# Antibody Fv substitutions against a family 4 glycosyltransferase

A phenylalanine set between two basic residues on a helix marks this site on a glycosyltransferase family 4 protein from Methanosarcinales. Strands and loops form the rest of the surface. All structures and binding effects described here are computational predictions, not experimental measurements.

Target: MRILMLNYEYPPLGGGGSNACKYILKEFAKKNLEVDLVTSSSVNTFETEKMGSTISIYKLPVNKKDIHYWTQREIITYSLKAHSFIKNITKFRGSCS

Starting Fv: VH: QVQLQQSGPELVRPGASVKMSCKASGYTFTEYFMHWVKQRPGQALEWIGMIIPLNGFATLNQKFRGKATLNVDKSSNTAYMQLSSLTSEDSAVYYCARDDVPSLYWGQGTTLTVSS VL: DIQMTQSPASLSASVGETVTITCRASENVRNRVTWYQQKQGKSPQLLVYNANNLAEGVPSRFSGSGSGTQFSLKINSLQPEDFGGYFCQHGWLIDITFGGGTKLEVK

The two are predicted to dock like this:
């Protein structure tokens, strides 16, 4: 079973919510749960990160200006890009069982 | 049915650039990630990076940042890789491979020879 | 940063023998190991996925086993067409790692 997580912020972006996301992922990694996180990049490029063998983190470019504050435009940009992106990765969920 | 047809062999001089192609057929191009893999003669496979044809997003193995550039053309169902500033270390067979999670579906490879 | 350590690097055997090739992962990868055969000058061909699932059209003399960090590809009763290269893979989508490969040669 692969878990899809959506959170527009992940460290270094944001604050408490992004830190909580990272701690939850660390617990999932300890349990070897397969998780895809779709979040935002702190730079203006697509970035990826692995956490252990089972966590894949996709960081979408959202033209972020300040790492601690989110504008409505930036959140909307994330939402549109994430919507398009998750269609691309959800088709693999059955093949990983 | 499913086919990844890679461009023909390349013979180039050191310092040049080369662009090779991988034309997909028999499936919906935008539904799968595409990988590029390097194999020098008698050596193990190295993952170069991947590109997402739906949106053109790519990520590279750190070793290949500045060396490789990945692109797609959705209208022709073709993925491209450009290698720059070629040296003899770049002489290898290069594969495109569709990600079928958890395995890869491989193209036939493109041989690159960098020679004076 | 997952490393796949494959052994042996080369192996000599006769037709009819049984051989085993191993891959060791640097951390727990569940069952996410794939095995390929690669003849010289050819692209890789899928043998086994998810550690122990035989791909369509692959002879039943091939089998995979293992979980966690230790994985094996076994070839029973070698045939002349089985000599060539073999390697394992871990990962998908954003992180692909290959084992160093095994060259299986006729004795």
């Amino acid at each position: 079973m692969r878990i899809l997580m959506l959170n527009y912020e992940y460290p270094p972006l944001g604050g408490g919510g992004s830190n909580a996301c990272k701690y939850i992922l660390k617990e999932f990694a300890k349990k070897n749960l397969e998780v895809d996180l779709v979040t935002s990049s702190s730079v203006n490029t697509f970035e990826t990160e692995k956490m252990g063998s089972t966590i894949s983190i996709y960081k979408l470019p959202v033209n972020k200006k300040d790492i601690h504050y989110w504008t409505q435009r930036e959140i909307i940009t994330y939402s549109l890009k994430a919507h398009s992106f998750i269609k691309n990765i959800t088709k693999f969920r059955g093949s990983c069982s | 049915q499913v086919q990844l047809q890679q461009s023909g062999p390349e013979l180039v001089r050191p310092g040049a650039s080369v662009k090779m192609s991988c034309k997909a057929s028999g499936y919906t191009f935008t539904e799968y990630f595409m990988h590029w893999v390097k194999q020098r003669p008698g050596q193990a496979l190295e993952w170069i990076g991947m590109i997402i044809p739906l949106n053109g997003f790519a990520t590279l193995n750190q070793k290949f940042r500045g060396k490789a550039t990945l692109n797609v053309d959705k209208s022709s169902n073709t993925a491209y890789m450009q290698l720059s500033s070629l040296t003899s270390e770049d002489s290898a067979v290069y594969y495109c491979a569709r990600d079928d999670v958890p395995s890869l579906y491989w193209g036939q490879g493109t041989t690159l020879t960098v020679s004076s | 940063d997952i490393q796949m350590t494959q052994s042996p690097a080369s192996l000599s055997a006769s037709v009819g023998e049984t051989v085993t090739i191993t891959c060791r992962a640097s951390e727990n990868v569940r069952n996410r190991v794939t095995w390929y055969q690669q003849k010289q000058g050819k692209s890789p061909q899928l043998l086994v996925y998810n550690a122990n699932n035989l791909a369509e059209g692959v002879p039943s003399r091939f089998s995979g086993s293992g979980s966690g960090t230790q994985f094996s590809l076994k070839i029973n009763s070698l045939q002349p067409e089985d000599f060539g290269g073999y390697f394992c893979q871990h990962g998908w989508l954003i992180d692909i790692t290959f084992g160093g490969g095994t060259k299986l040669e006729v004795k």

Numbering is sequential along each chain, and binder residues are labelled heavy or light. Initially, heavy Y32, heavy V101 and light L93 pack against that phenylalanine, target F92. CDR-H2 covers target F46, while light I94 lies on the target strands. Each trial modifies the best design so far, the incumbent.

## 1. Heavy Y32D/I52V with light I94H

For this variant, the interface is predicted to bind far worse. In the incumbent, heavy Y32 packs on target K91 and F92, heavy I52 on target F46 and F85, and light I94 on target T48, K50, S56 and Y58. The substitutions shrink these side chains or make them more polar, but no reliable pose emerges to apportion the loss.

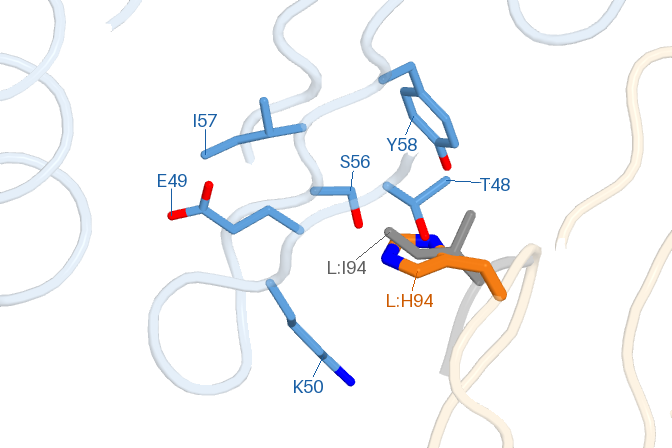
Light I94H near target T48, K50, S56 and Y58, with the old side chain gray, the new one orange and target residues blue. Only one of the repeated predictions is pictured each time, with dashes for its possible hydrogen bonds; the text follows the consensus of the predictions, so the two can differ.

## 2. Heavy P102Y

Carrying heavy P102Y, the binder probably has much the same affinity as the incumbent. This CDR-H3 proline only grazes target S95, and tyrosine finds no stable partner. Packing of heavy Y32 on target F92 and heavy M50 on target F46 lapses without evident cost.

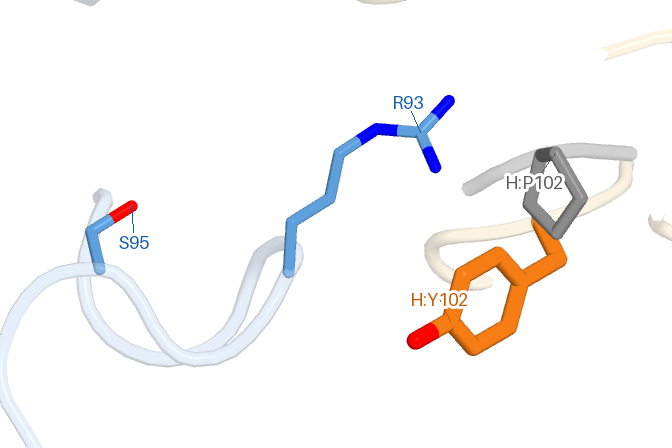
Heavy P102Y near target R93 and S95.

## 3. Heavy T59L with light I94Y

With this pair in place, the target is expected to be engaged far worse. Leucine cannot reproduce the hydrogen bond from heavy T59 to target T48, and tyrosine may be too bulky for the strand surface beneath light I94. Either could matter, but the pose is too uncertain to tell.

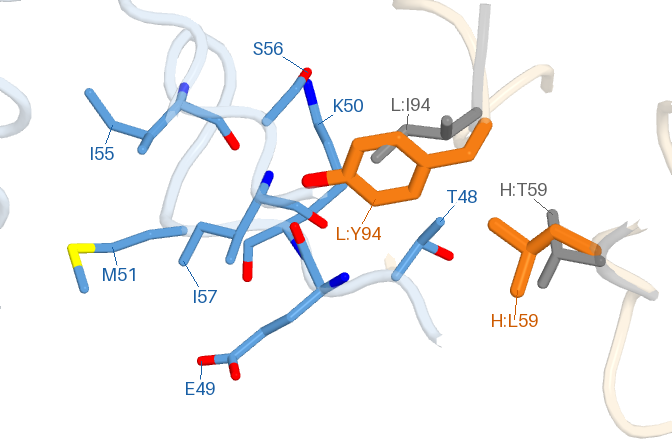
Light I94Y and heavy T59L, laid onto the incumbent's pose, near target T48, K50 and S56.

## 4. Light V29I

For light V29I, predicted binding is essentially unchanged. The CDR-L1 valine packs on target S53, whereas the larger isoleucine only brushes it. A salt bridge from heavy R65 to target E47 also disappears, suggesting that neither contact is critical.

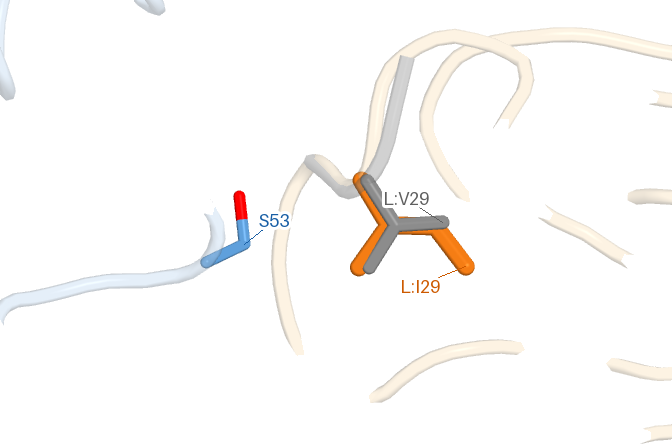
Light V29I beside target S53.

## 5. Heavy L54T/D99V with light L93K

Carrying these substitutions, the binder is probably far weaker. In the incumbent, heavy L54 packs on target N88, heavy D99 skims target F92, and light L93 packs against the same ring. Lysine brings charge to a hydrophobic contact near basic residues, a plausible penalty, though it is not isolated and the variant has no dependable pose.

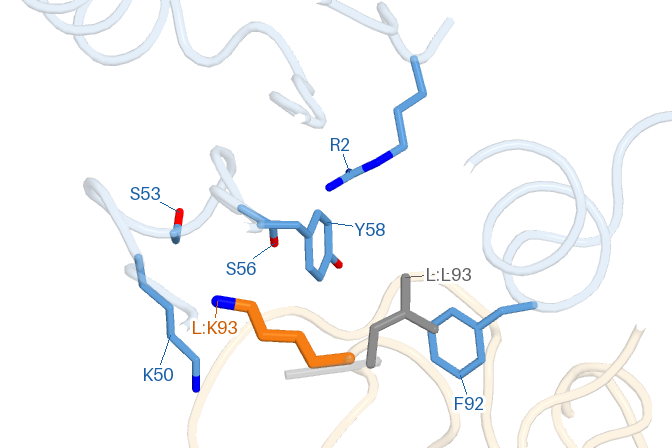
Light L93K near target K50, Y58 and F92.

## 6. Heavy T30S

With heavy T30S in place, the target is modelled as engaged about equally well. This CDR-H1 position hydrogen-bonds to target N88 through its backbone, so the bond survives removal of the threonine methyl group.

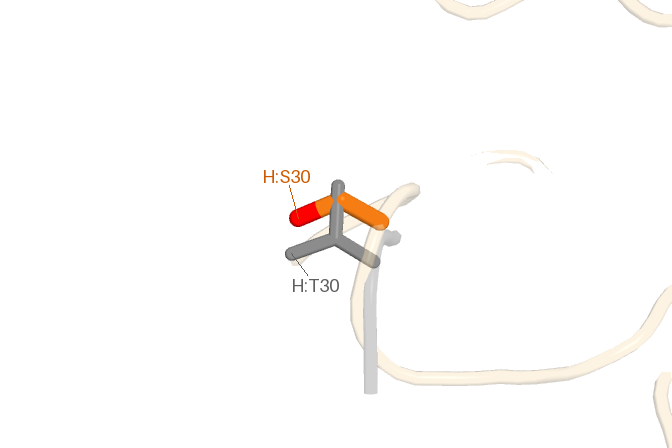
Heavy T30S, with no target residue close enough to be drawn.

## 7. Light E27Y/D95Y

For this variant, the interface is computed to bind worse. Light E27 packs on target G52 and light D95 on target K50 in the incumbent. Replacing both acids with large rings may crowd this edge or weaken attraction to the basic target, but no trustworthy pose confirms either idea.

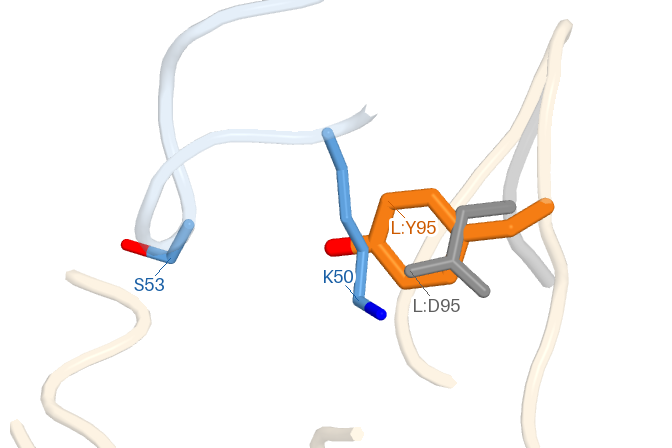
Light D95Y near target K50 and S53.

## 8. Heavy E31D with light W92L

Carrying this pair, the binder probably matches the incumbent in strength. Heavy D31 packs and forms a salt bridge with target K91, replacing a backbone hydrogen bond. Light L92 gives up the tryptophan's faint contact with target R2 and E34. Heavy D99 gains packing on target F92 and light L93 on target R93, yet no net advantage results.

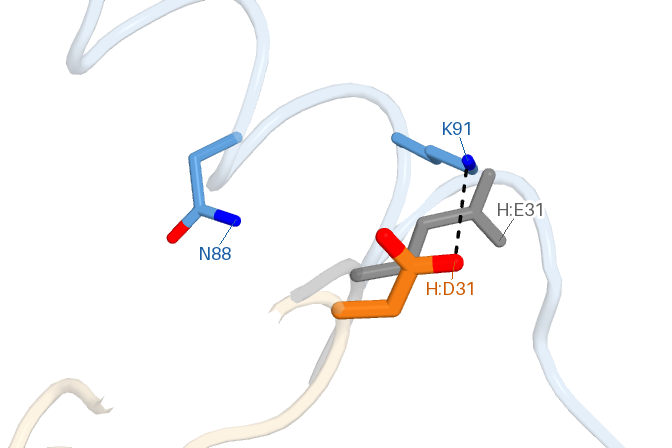
Heavy E31D near target N88 and K91.

## 9. Heavy Y32K/F33Y/F57I

With these substitutions in place, predicted engagement is far worse. All alter aromatic contacts: heavy Y32 with target K91 and F92, heavy F33 with target I89, and heavy F57 with target F46, L60 and P61. Repulsion between the new lysine and target K91 is conceivable, but without a credible pose the cause remains open.

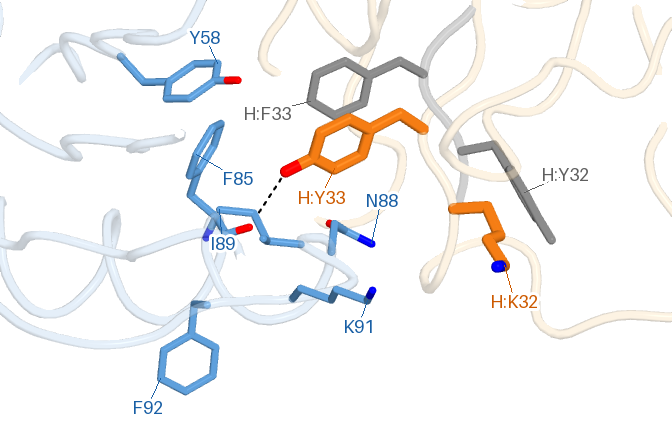
Heavy F33Y and Y32K near target I89, K91 and F92.

## 10. Light W92F

For light W92F, the interface is expected to bind no differently. Phenylalanine packs on target R2, which tryptophan scarcely reaches. Together with trial 8, this suggests that the size of a nonpolar side chain matters little here.

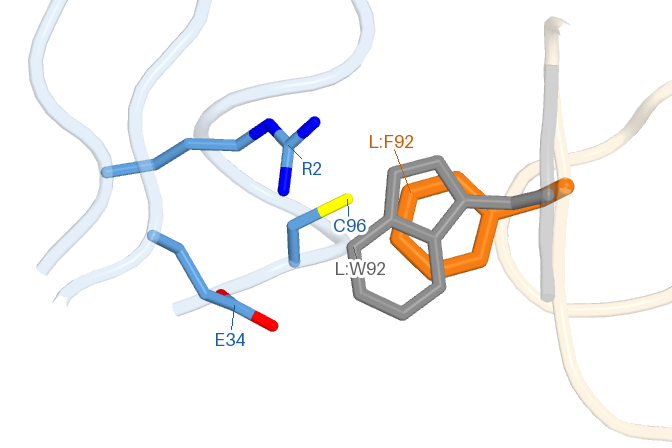
Light W92F near target R2, E34 and C96.

## 11. Heavy F57Y

Carrying heavy F57Y, the binder is probably stronger, and it becomes the incumbent. The CDR-H2 ring still packs on target F46 and P61, but no longer on L60. The heavy R65 salt bridge and light V29 packing also lapse. A hydroxyl could suit the exposed edge of a hydrophobic patch, but the contacts do not explain the gain.

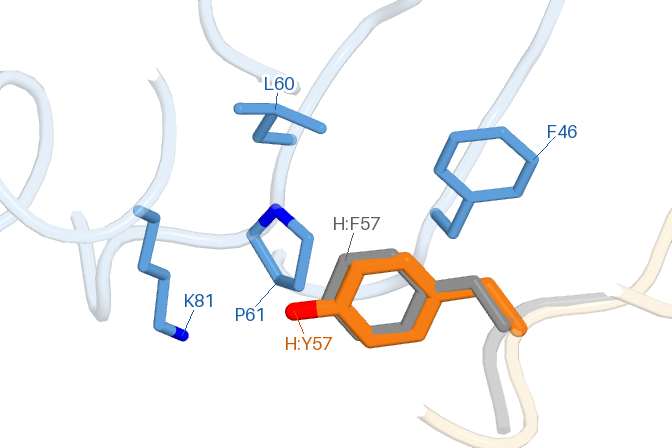
Heavy F57Y near target F46, L60, P61 and K81.

## 12. Heavy F33I/I52V with light R30I

With this set in place, the target is predicted to be engaged better, and all three substitutions are carried forward. Heavy I33 only grazes target N88 and I89, where phenylalanine packed on I89 and F92. Heavy position 52 moves from target F46 and F85 to N88. Light I30 gives up arginine's hydrogen bond to target N32 and salt bridge to E34, but packs on both and on T54.

Packing also appears between heavy L54 and target S84, light R32 and target E34, and light L93 and target Y58. Smaller side chains may let the surfaces settle together, although no single substitution can be credited.

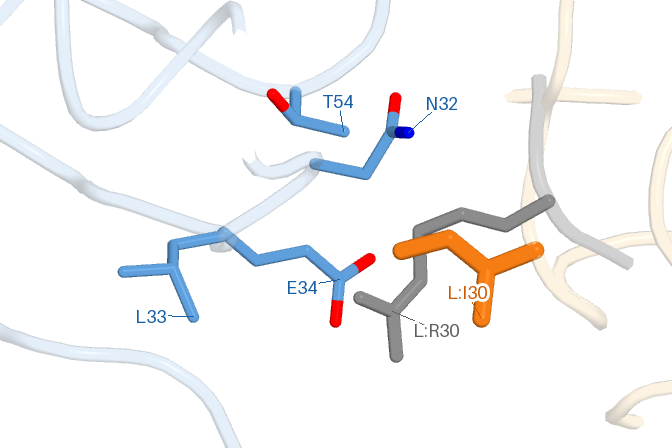
Light R30I near target N32, E34 and T54.

## 13. Light I94T

For light I94T, modelled binding is worse. Isoleucine spans target T48, K50, S56 and Y58, while the smaller, polar threonine retains only T48. The hydrogen bond from heavy T59 to target T48 is lost too. This CDR-L3 position appears to need a well-fitted aliphatic side chain, consistent with the histidine and tyrosine variants of trials 1 and 3.

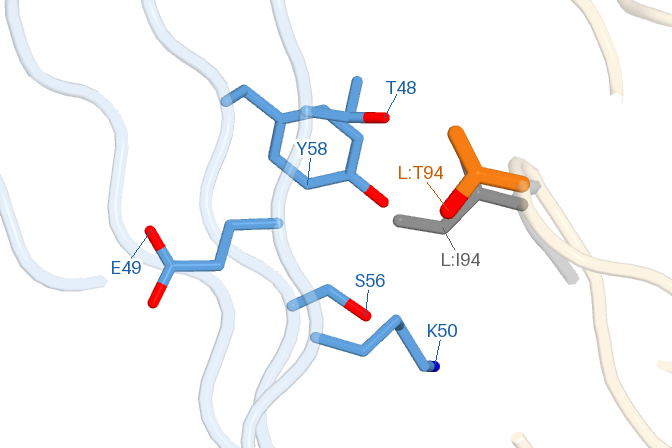
Light I94T near target T48, K50, S56 and Y58.

## 14. Heavy E31S/Y57F

Carrying this pair, the binder is probably far weaker. In the incumbent, heavy E31 packs and forms a salt bridge with target K91, and its backbone bonds to target N88. Serine merely brushes target K87 and N88. Heavy F57 keeps the tyrosine's current packing on target F46, L60 and P61, but the heavy T59 hydrogen bond disappears. Losing the charge pair is a plausible cause, and trial 11 suggests that the reversion also contributes.

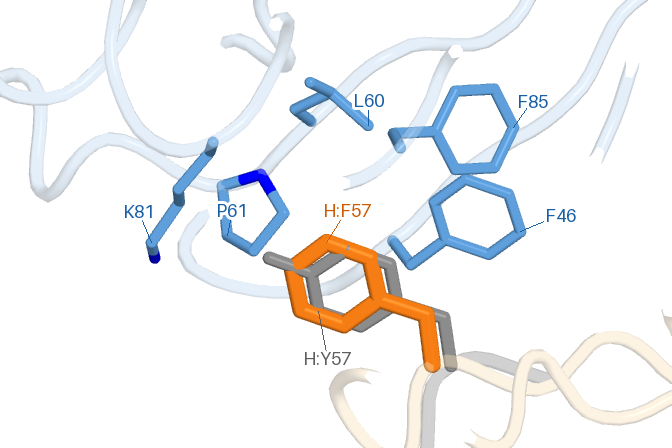
Heavy Y57F near target F46, L60, P61 and F85.

## 15. Heavy T30A with light H90F

With this pair in place, computed engagement is far worse, and no convincing pose is found. Alanine could in principle keep the backbone bond from heavy T30 to target N88, and light H90 hardly reaches target S53. These contacts leave the loss unexplained; altered loop shape is one possibility.

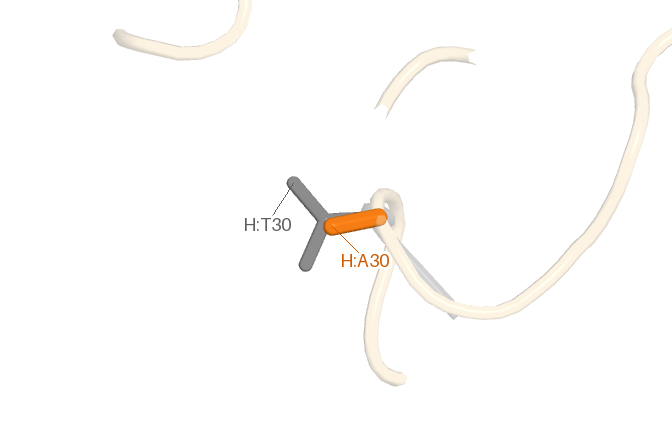
Heavy T30A, laid onto the incumbent's pose, with no target residue close enough to be drawn.

## 16. Light W92D/D95S

For this variant, the interface is predicted to bind better, and both substitutions are retained. Light D92 exchanges packing on target R2 for a salt bridge with target R93, while light S95 preserves packing on target K50. Moving the acid along CDR-L3 may supply a charge pairing that leucine and phenylalanine at light 92 could not, though neither substitution is tested alone.

Heavy I33 gains packing on target F92, heavy Y57 on target F85, and light L93 on target R93. Heavy T30 and V52 lose their contacts with target N88, and heavy L54 leaves target S84.

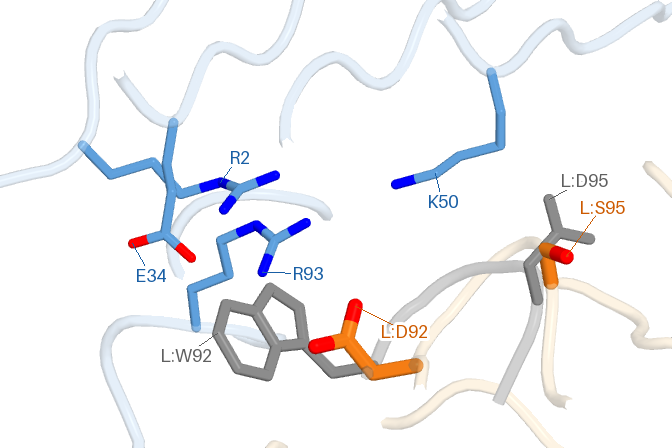
Light W92D and D95S near target R2, E34, K50 and R93.

## What the predictions favor

The best design combines heavy F33I/I52V/F57Y with light R30I/W92D/D95S. It is predicted to bind far better than the starting Fv, with moderate confidence in the modelled interface.

Final Fv: VH: QVQLQQSGPELVRPGASVKMSCKASGYTFTEYIMHWVKQRPGQALEWIGMIVPLNGYATLNQKFRGKATLNVDKSSNTAYMQLSSLTSEDSAVYYCARDDVPSLYWGQGTTLTVSS VL: DIQMTQSPASLSASVGETVTITCRASENVINRVTWYQQKQGKSPQLLVYNANNLAEGVPSRFSGSGSGTQFSLKINSLQPEDFGGYFCQHGDLISITFGGGTKLEVK

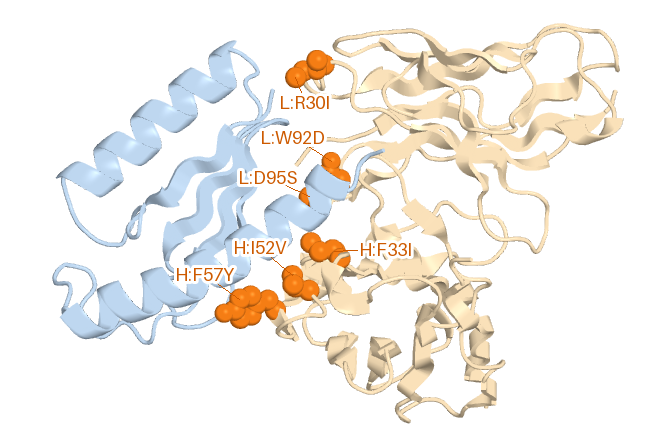
The final complex, with the target pale blue, the binder pale orange and side chains that differ from the start as orange spheres.

The predictions favor aliphatic packing around target F92, supplied by heavy I33, heavy V52 and light L93, with acids at heavy 31 and light 92 pairing with the flanking target K91 and R93. The best-isolated preferences are tyrosine over phenylalanine at heavy 57, on the target F46 patch, and isoleucine over threonine at light 94, on the strands. Heavy T59 adds a hydrogen bond to target T48, light I30 packs on the target loops, and light R32 pairs with target E34.

The models disfavor a small polar residue at light 94. More tentatively, since the evidence comes from combined substitutions, they argue against rings at light 94 or 95, removal of the acid at heavy 31, and charged replacements for heavy Y32 or light L93 beside target F92.